# Side-chain changes in a nanobody against a YfiR family protein

The target is a YfiR family protein from Catalimonadaceae.

Target sequence: MKKITTVLFFIVFLSGYAQAQEYKYHPIFIYNFSRYIEWPDSQNNTDFVVSVIGKAEAYREMVDISEKKKTIKNRNFVVRQCSDISEANKSDIVFITRGTRIKPEEIQQLRATGTLVITELDNIVQKGSHINFIATQDSKLGFELNSQAASDTGFKVAGALATLATKTY

Starting nanobody, numbered sequentially along the chain: QLQLVETGGGLVKPGGSLRLSCVVSGFDIIVLVMAWVRQAPGKELEWVSSIDLFEAKKYYEDSVKGRFTISTDNAKNTLYLQMSSLKPEDTAVYYCARRLDEDDDYDYWGQGTQVTVSS

Predicted complex (target, then binder):
Amino acid sequence: MKKITTVLFFIVFLSGYAQAQEYKYHPIFIYNFSRYIEWPDSQNNTDFVVSVIGKAEAYREMVDISEKKKTIKNRNFVVRQCSDISEANKSDIVFITRGTRIKPEEIQQLRATGTLVITELDNIVQKGSHINFIATQDSKLGFELNSQAASDTGFKVAGALATLATKTY
Amino acid sequence: QLQLVETGGGLVKPGGSLRLSCVVSGFDIIVLVMAWVRQAPGKELEWVSSIDLFEAKKYYEDSVKGRFTISTDNAKNTLYLQMSSLKPEDTAVYYCARRLDEDDDYDYWGQGTQVTVSS
Repeated sequence: MKKITTVLFFIVFLSGYAQAQEYKYHPIFIYNFSRYIEWPDSQNNTDFVVSVIGKAEAYREMVDISEKKKTIKNRNFVVRQCSDISEANKSDIVFITRGTRIKPEEIQQLRATGTLVITELDNIVQKGSHINFIATQDSKLGFELNSQAASDTGFKVAGALATLATKTY
Repeated sequence: QLQLVETGGGLVKPGGSLRLSCVVSGFDIIVLVMAWVRQAPGKELEWVSSIDLFEAKKYYEDSVKGRFTISTDNAKNTLYLQMSSLKPEDTAVYYCARRLDEDDDYDYWGQGTQVTVSS
């Protein structure tokens, strides 16, 4: 009885641990999204701002890539840690990690300011984010692309990006 | 665990063909630049070919243009190098490698596969 319970706890803990702590590859995807998506408006700002809401590990891993790659589109690559949407004003990208409560109206508010919204959430179409990270069948990191949200907000997505998405809406 | 494992090397006569494979496990890398790099006996490492899947662009060293083709099978997480019209100077250990983009050094390498072109 006790040995079986211990094994079940260990398996559950490892699965949750691996998913919750592995933001090693999300910044690589986000860096590439920043290079191969065209924003709807000309930007005169000197900073390209990526704001991270939720998991501190996602913020730290995003900072690590920003230290290796100092610029995006000839603008300074700046990463911010935000506790909620209200702190994410004037971002080029907002990354909302798993477990963050977010309403569709809040995503719409971000989109109205020319922000690319990237999430780790369920129901991407209902919530209206542009890109959503998922686990693929092979337990690798993949993403869903919301083409309707991109079209509605004037983002131009390279055709090759759509072929790399696990699913496109 | 990240691994890059090359296969498909061997002995081939001049003018022959080989297809190298690099099976990638542990992640990634539709968002990375994948490359083939070779080292002939007693020589320095020489870049051969790269593919950037996000830009859908392929790059080749001048001496292999028209003879070698880089490609991927993303469902199998595998990089290929199709080599044709092989010459004795193509004799080398061929490595699969990755980098974040074209400005970076390679951060992971496979063990290599030997290609020998001789009569």

All structures and binding effects here are computed rather than measured.

## 1. F54Y

Suppose the binder takes F54Y: what happens to binding? Predicted binding decreases, so the starting design remains the incumbent. Binder Phe54, in CDR2, nestles among target Asn32, Phe33, Tyr36, Leu161 and Leu164. An added hydroxyl may suit this largely nonpolar site poorly, but the variant cannot be placed reliably enough to tell.

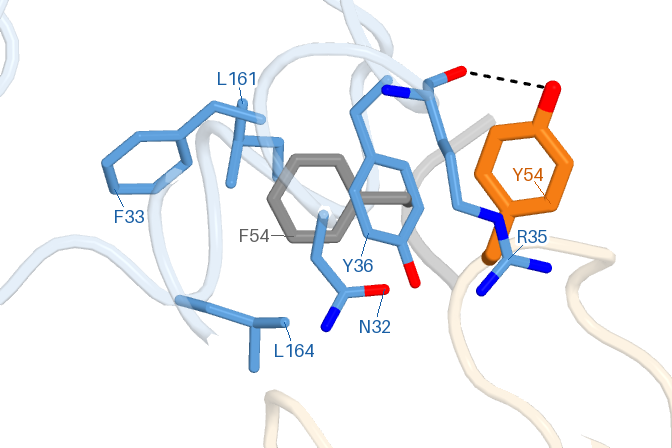
F54Y, with the old side chain gray, the new one orange and target residues, including Phe33, Tyr36 and Leu161, blue. In every panel, a dashed line is a polar contact in that particular model; the text counts only contacts that most of the models share.

## 2. V31A

Is V31A tolerated without loss of affinity? Yes, predicted affinity even improves greatly, and this variant becomes the incumbent. In CDR1, Ala31 keeps valine's contact with target Phe29 and its backbone hydrogen bond to Asn32, but no longer reaches Ile28.

Elsewhere, binder Leu53 meets target Leu164, binder Arg98 hydrogen-bonds to target Tyr25, and binder Asp101 forms a salt bridge with target Arg35. The smaller side chain probably lets all three loops settle closer.

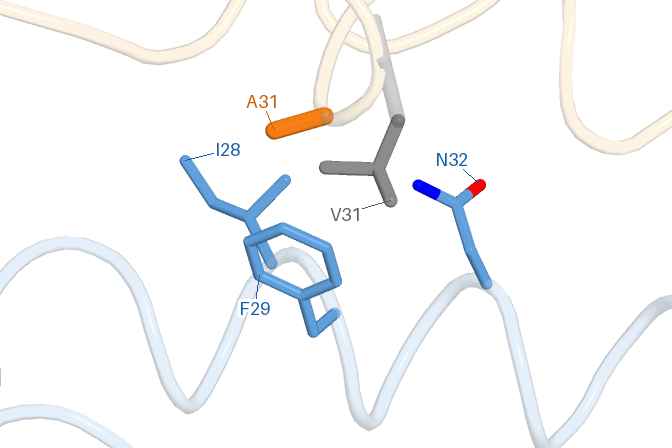
V31A beside target Ile28, Phe29 and Asn32.

## 3. L32F + D52N

How would binding shift with L32F + D52N? It is predicted to strengthen, and both changes are carried forward. Binder Phe32 retains leucine's contact with target Ile28 and adds Tyr25, although binder Arg98 loses its hydrogen bond to that tyrosine. Binder Asn52 hydrogen-bonds to target Tyr36, as aspartate did. The extra aromatic packing may help, but neither change is tested alone.

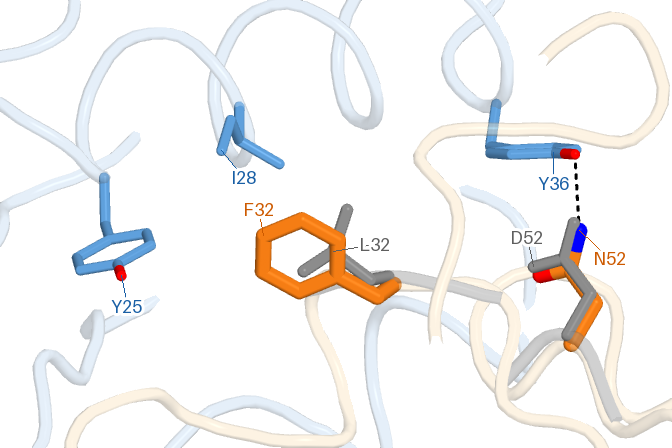
L32F + D52N with target Tyr25, Ile28 and Tyr36.

## 4. F54L + D101E

Does the F54L + D101E variant hold the target as well as the incumbent? No, its modelled hold is far weaker. Binder Leu54 misses target Phe29, Phe33 and Leu161, all touched by the phenyl ring. Binder Glu101 preserves aspartate's hydrogen bond and salt bridges, while neighbouring Leu100 loses target Ile65. An underfilled site around position 54 is a plausible cause, though both changes may contribute.

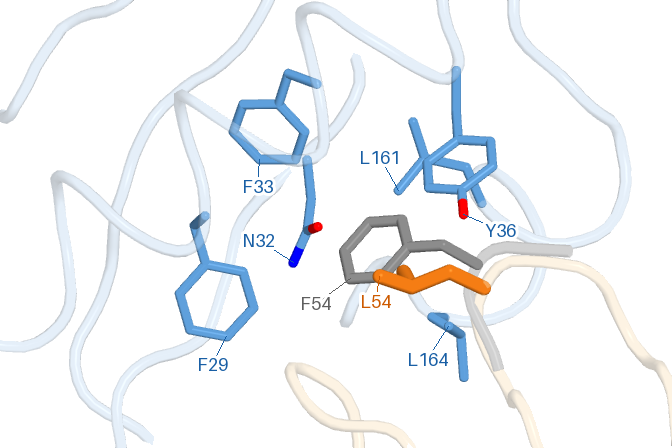
F54L among target residues including Phe29, Phe33 and Leu161.

## 5. L53H + E55F

What happens to binding when L53H + E55F is introduced? Predicted binding drops sharply. Binder residue 53 still rests against target Leu164, and residue 55 against target Tyr36, so the contacts do not explain the drop. Placing a polar ring against leucine, or removing an acidic group, could be costly.

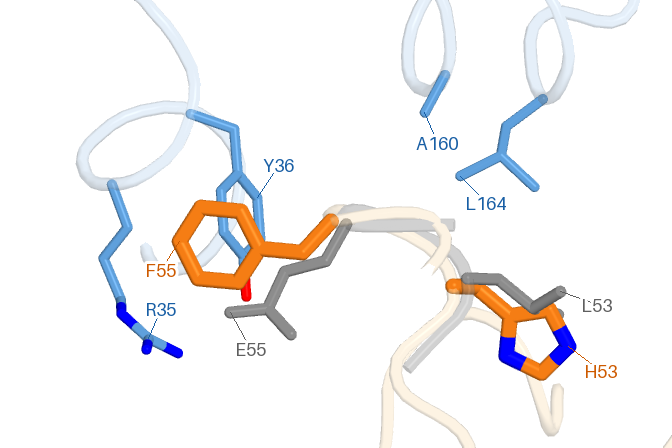
L53H + E55F near target Arg35, Tyr36, Ala160 and Leu164.

## 6. D105P

Can the binder accept D105P without losing affinity? Yes, computed affinity is about the same, and the incumbent stays. Neither aspartate nor proline at this CDR3 position makes lasting contact with the target, which probably explains the tolerance. A new contact between binder Ala56 and target Ala160 brings no evident benefit.

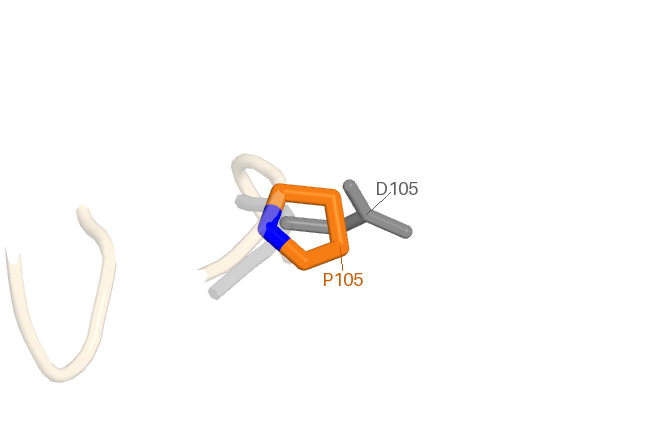
D105P, with no target residue close enough to draw.

## 7. E55Y

How would binding respond to E55Y? It is expected to weaken. Binder Tyr55 lies against target Tyr36, as glutamate does, and gains no new partner. The contacts leave the loss unexplained, though the site may prefer glutamate's charge or flexibility to a bulky ring.

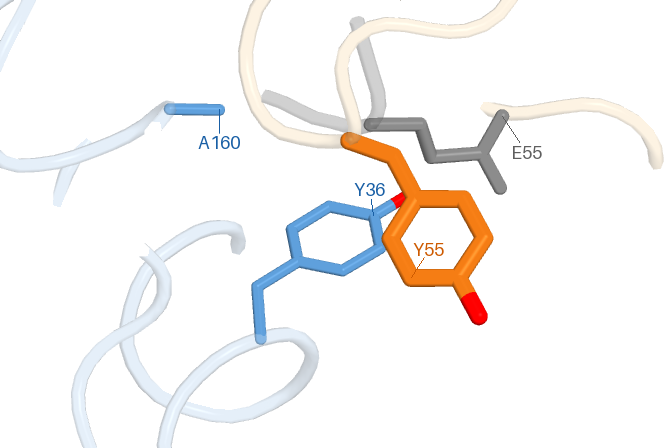
E55Y beside target Tyr36 and Ala160.

## 8. E55I + E102I

With E55I + E102I, does the binder hold on as well as before? No, it is predicted to hold less well. Binder Ile55 still touches target Tyr36, but Ile102 cannot replace glutamate's salt bridge to target Arg35. Binder Asp101 also loses its bridge to target Lys69. Poorer charge pairing is a reasonable inference, although the two changes are not separated.

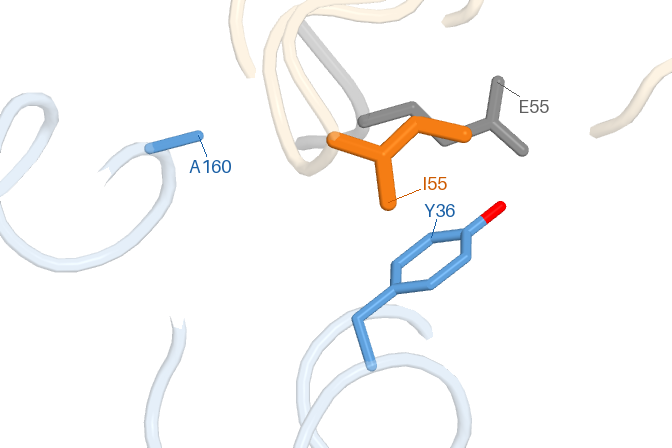
E55I next to target Tyr36 and Ala160.

## 9. R98Y

Suppose R98Y is introduced: what becomes of binding? Computed binding decreases. Binder Arg98 only grazes target Tyr25, and its replacement finds no stable partner on the target. Meanwhile, binder Phe32 loses its own contact with Tyr25, suggesting that arginine helps indirectly by keeping that ring in place.

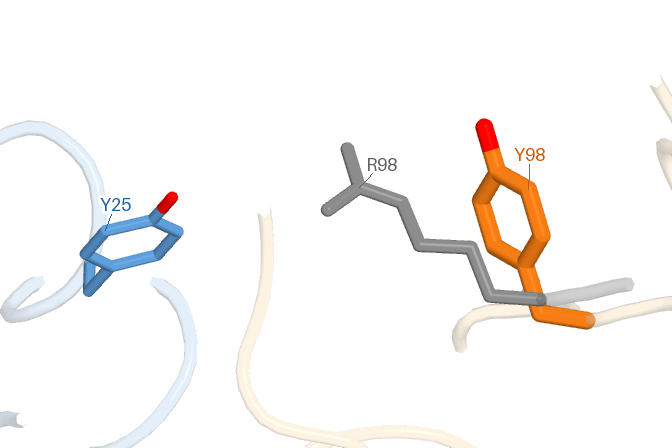
R98Y near target Tyr25.

## 10. F27I + E102Y

Is affinity preserved with F27I + E102Y? No, predicted affinity falls steeply. Binder Ile27 keeps the contact with target Tyr25. Binder Tyr102 trades the salt bridge to target Arg35 for packing against Tyr31, Ile65, Lys68 and Lys69, plus a backbone hydrogen bond to Lys69.

Elsewhere, hydrogen bonds to target Asn32, Tyr36 and Lys140 disappear. The pair seems to shift the binder, gaining local contacts at the expense of the wider fit.

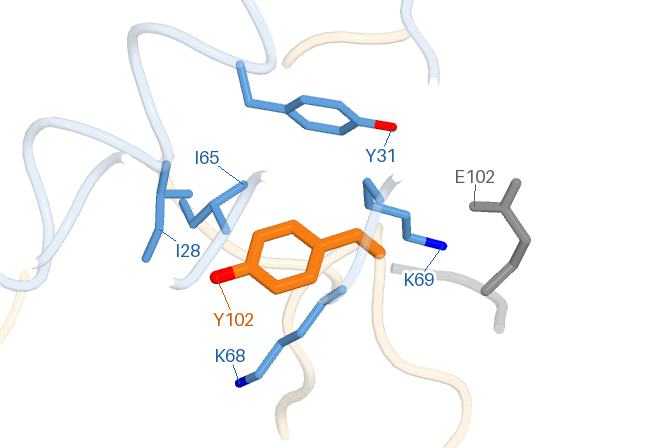
E102Y near target Tyr31, Ile65, Lys68 and Lys69, with the old binder laid onto the new pose.

## 11. G26L + E55M

How would binding shift if the binder took on G26L + E55M? The prediction is that it weakens. Binder Leu26 makes a backbone hydrogen bond to target Tyr25, which glycine only brushes, and Met55 keeps the contact with target Tyr36. Binder Asn74 loses its backbone hydrogen bond to target Lys140. Giving up glycine's flexibility or glutamate's charge may outweigh the new bond.

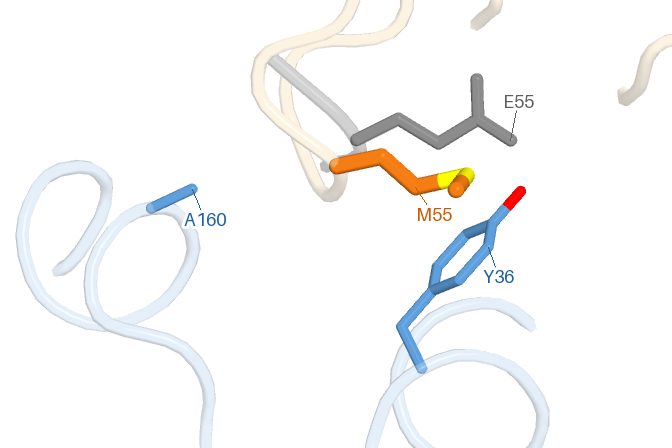
E55M alongside target Tyr36 and Ala160.

## 12. R98F + L100W

Does the R98F + L100W variant grip the target as firmly as the incumbent? No, its predicted grip is much weaker. Binder Phe98 loses arginine's faint contact with target Tyr25. Binder Leu100 fits against target Tyr31, Ile65 and Lys69, whereas tryptophan meets Ile28, Ile65 and Lys68. The large indole may displace CDR3, but a ring at position 98 is already unfavorable in variant 9.

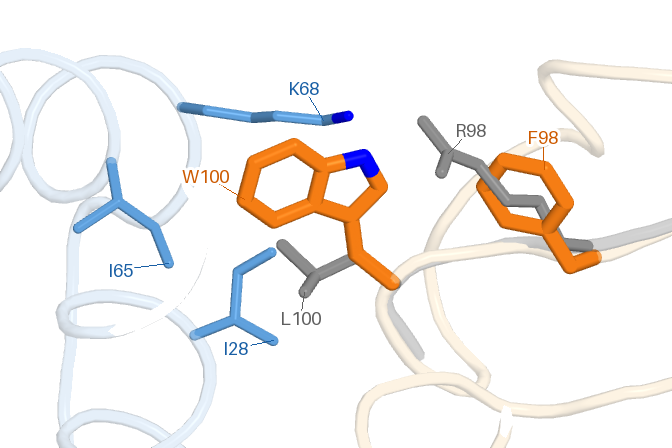
R98F + L100W with target Ile28, Ile65 and Lys68, the old binder overlaid on the new pose.

## 13. F54G

What does introducing F54G do to binding? Modelled binding decreases greatly. Glycine removes the binder ring that spans target Phe29, Asn32, Phe33, Tyr36, Leu161 and Leu164. No trustworthy arrangement of the complex emerges, so lost hydrophobic packing is inferred from the incumbent alone.

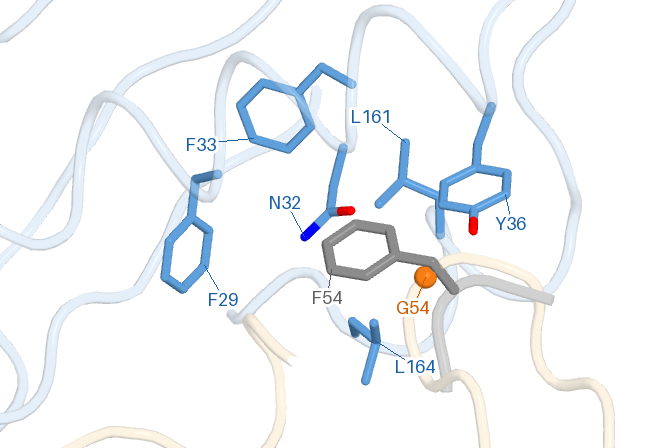
F54G amid target residues including Phe29, Phe33 and Tyr36.

## 14. F54T

Is F54T tolerated without loss of affinity? No, expected affinity is far lower. The variant's placement is again uncertain. Threonine is short, branched and polar, and presumably cannot cover the aromatic and leucine side chains that the target offers binder Phe54.

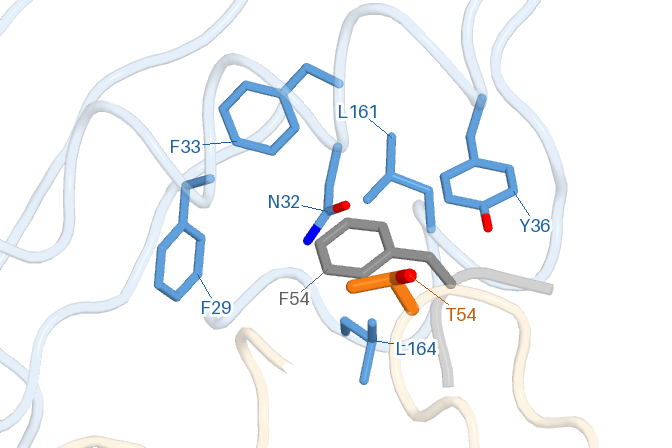
F54T facing target residues including Phe33, Leu161 and Leu164.

## 15. D28N + D104S

How would D28N + D104S affect binding? It is predicted to strengthen, and this variant becomes the incumbent. Binder Asn28 still lies against target Phe29 and Lys140, but exchanges the Lys140 salt bridge for a hydrogen bond to the backbone of target Leu141. Binder Ser104 hydrogen-bonds to target Lys69 in place of a salt bridge, and Asp101 gains packing against target Tyr31.

Neutral polar groups cost less to strip of water than charged ones, which may favor these exchanges. The credit belongs to the pair.

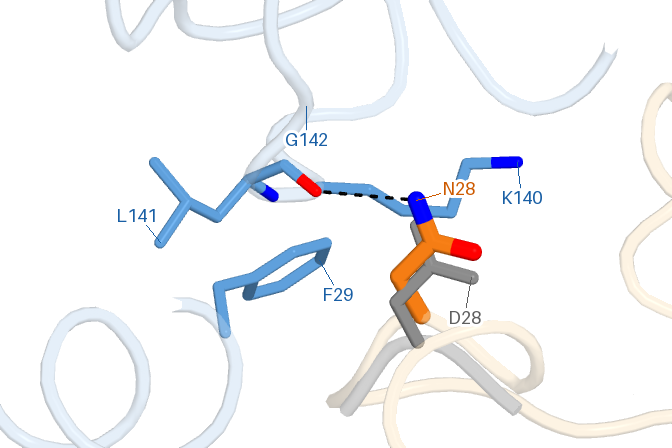
D28N beside target Phe29, Lys140, Leu141 and Gly142.

## 16. N28V + D101M

Does the binder hold on equally well with N28V + D101M? No, its computed hold is far weaker. Binder Val28 loses target Phe29 and the bond to Leu141. Binder Met101 touches target Asn32 and makes a backbone hydrogen bond to Lys69, but forfeits aspartate's bond to Tyr31 and salt bridges to Arg35 and Lys69.

Binder Leu100 and Ser104 also lose contacts. Gains at binder Gly26, Glu55 and Glu102 apparently cannot replace this polar network.

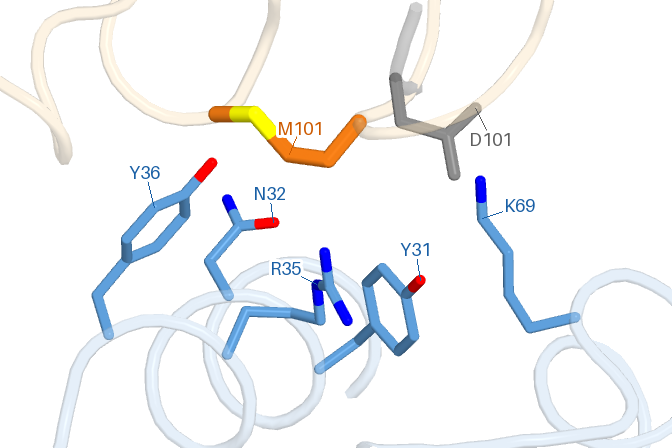
D101M near target Tyr31, Asn32, Arg35 and Lys69.

## 17. N28P + L53D

Suppose the binder takes N28P + L53D: what happens to binding? Predicted binding decreases. Binder Pro28 touches target Tyr25 and Phe29 but cannot donate a hydrogen bond to Leu141, and both it and framework Asn77 lose target Lys140. Binder Asp53 puts a charge against nonpolar target Leu164, where leucine sat. Either mismatch could be responsible.

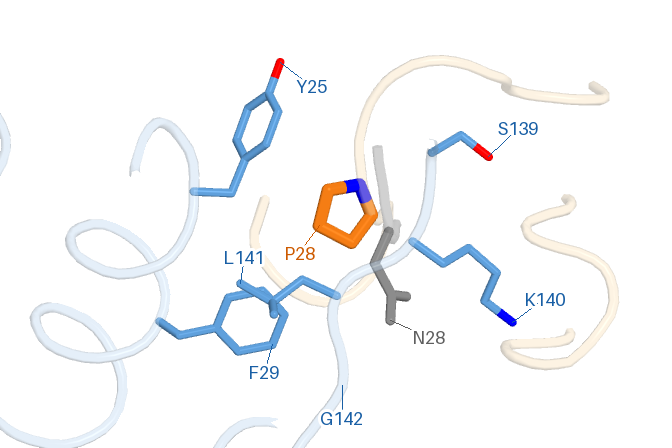
N28P with target Tyr25, Phe29, Lys140 and Leu141.

## 18. A31Q + F54Y

Can A31Q + F54Y be accommodated at no cost in affinity? No, modelled affinity falls. Binder Gln31 keeps alanine's contacts, adds packing against target Tyr25 and Ile28, and hydrogen-bonds to the Tyr25 backbone. However, binder Tyr54 misses target Phe29 and Phe33, and binder Asn28 also loses Phe29. Since F54Y alone is unfavorable in variant 1, glutamine's own effect remains unclear.

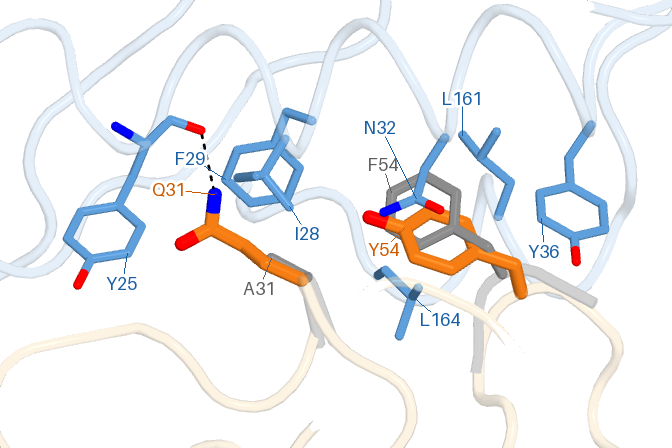
A31Q + F54Y among target residues including Tyr25, Ile28, Phe29 and Tyr36.

## What the target favors

The best design is variant 15, which carries D28N + V31A + L32F + D52N + D104S and is predicted to bind far better than the start.

Final sequence: QLQLVETGGGLVKPGGSLRLSCVVSGFNIIAFVMAWVRQAPGKELEWVSSINLFEAKKYYEDSVKGRFTISTDNAKNTLYLQMSSLKPEDTAVYYCARRLDEDSDYDYWGQGTQVTVSS

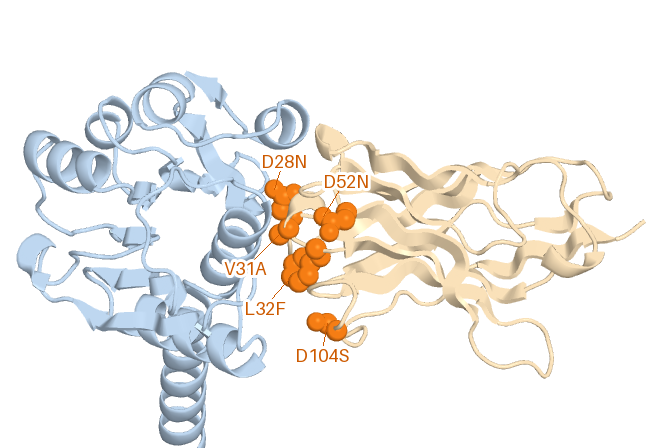
The final complex, with the target pale blue, the binder pale orange and side chains that differ from the start as orange spheres.

In CDR2, the predictions favor phenylalanine at binder position 54, set among the target's helical aromatics and leucines. Beside it, Asn52 and Glu55 meet target Tyr36, and Leu53 covers target Leu164. In CDR1, they favor a small alanine at 31, with Phe27, Ile30 and Phe32 supplying nonpolar packing and Asn28 bonding to the target's backbone.

In CDR3, they favor a moderately sized Leu100, acidic Asp101 and Glu102 facing the target's Arg35 and Lys69 patch, polar Ser104 and a supporting Arg98. Evidence for most of these choices comes from paired changes or contacts alone, and is firmest at binder positions 31, 54, 55 and 98.

The predictions argue against shrinking Phe54 or adding a hydroxyl to it, putting a ring at 98, or making binder positions 28, 55, 101 and 102 hydrophobic. Added bulk that wins local contacts need not improve the fit as a whole.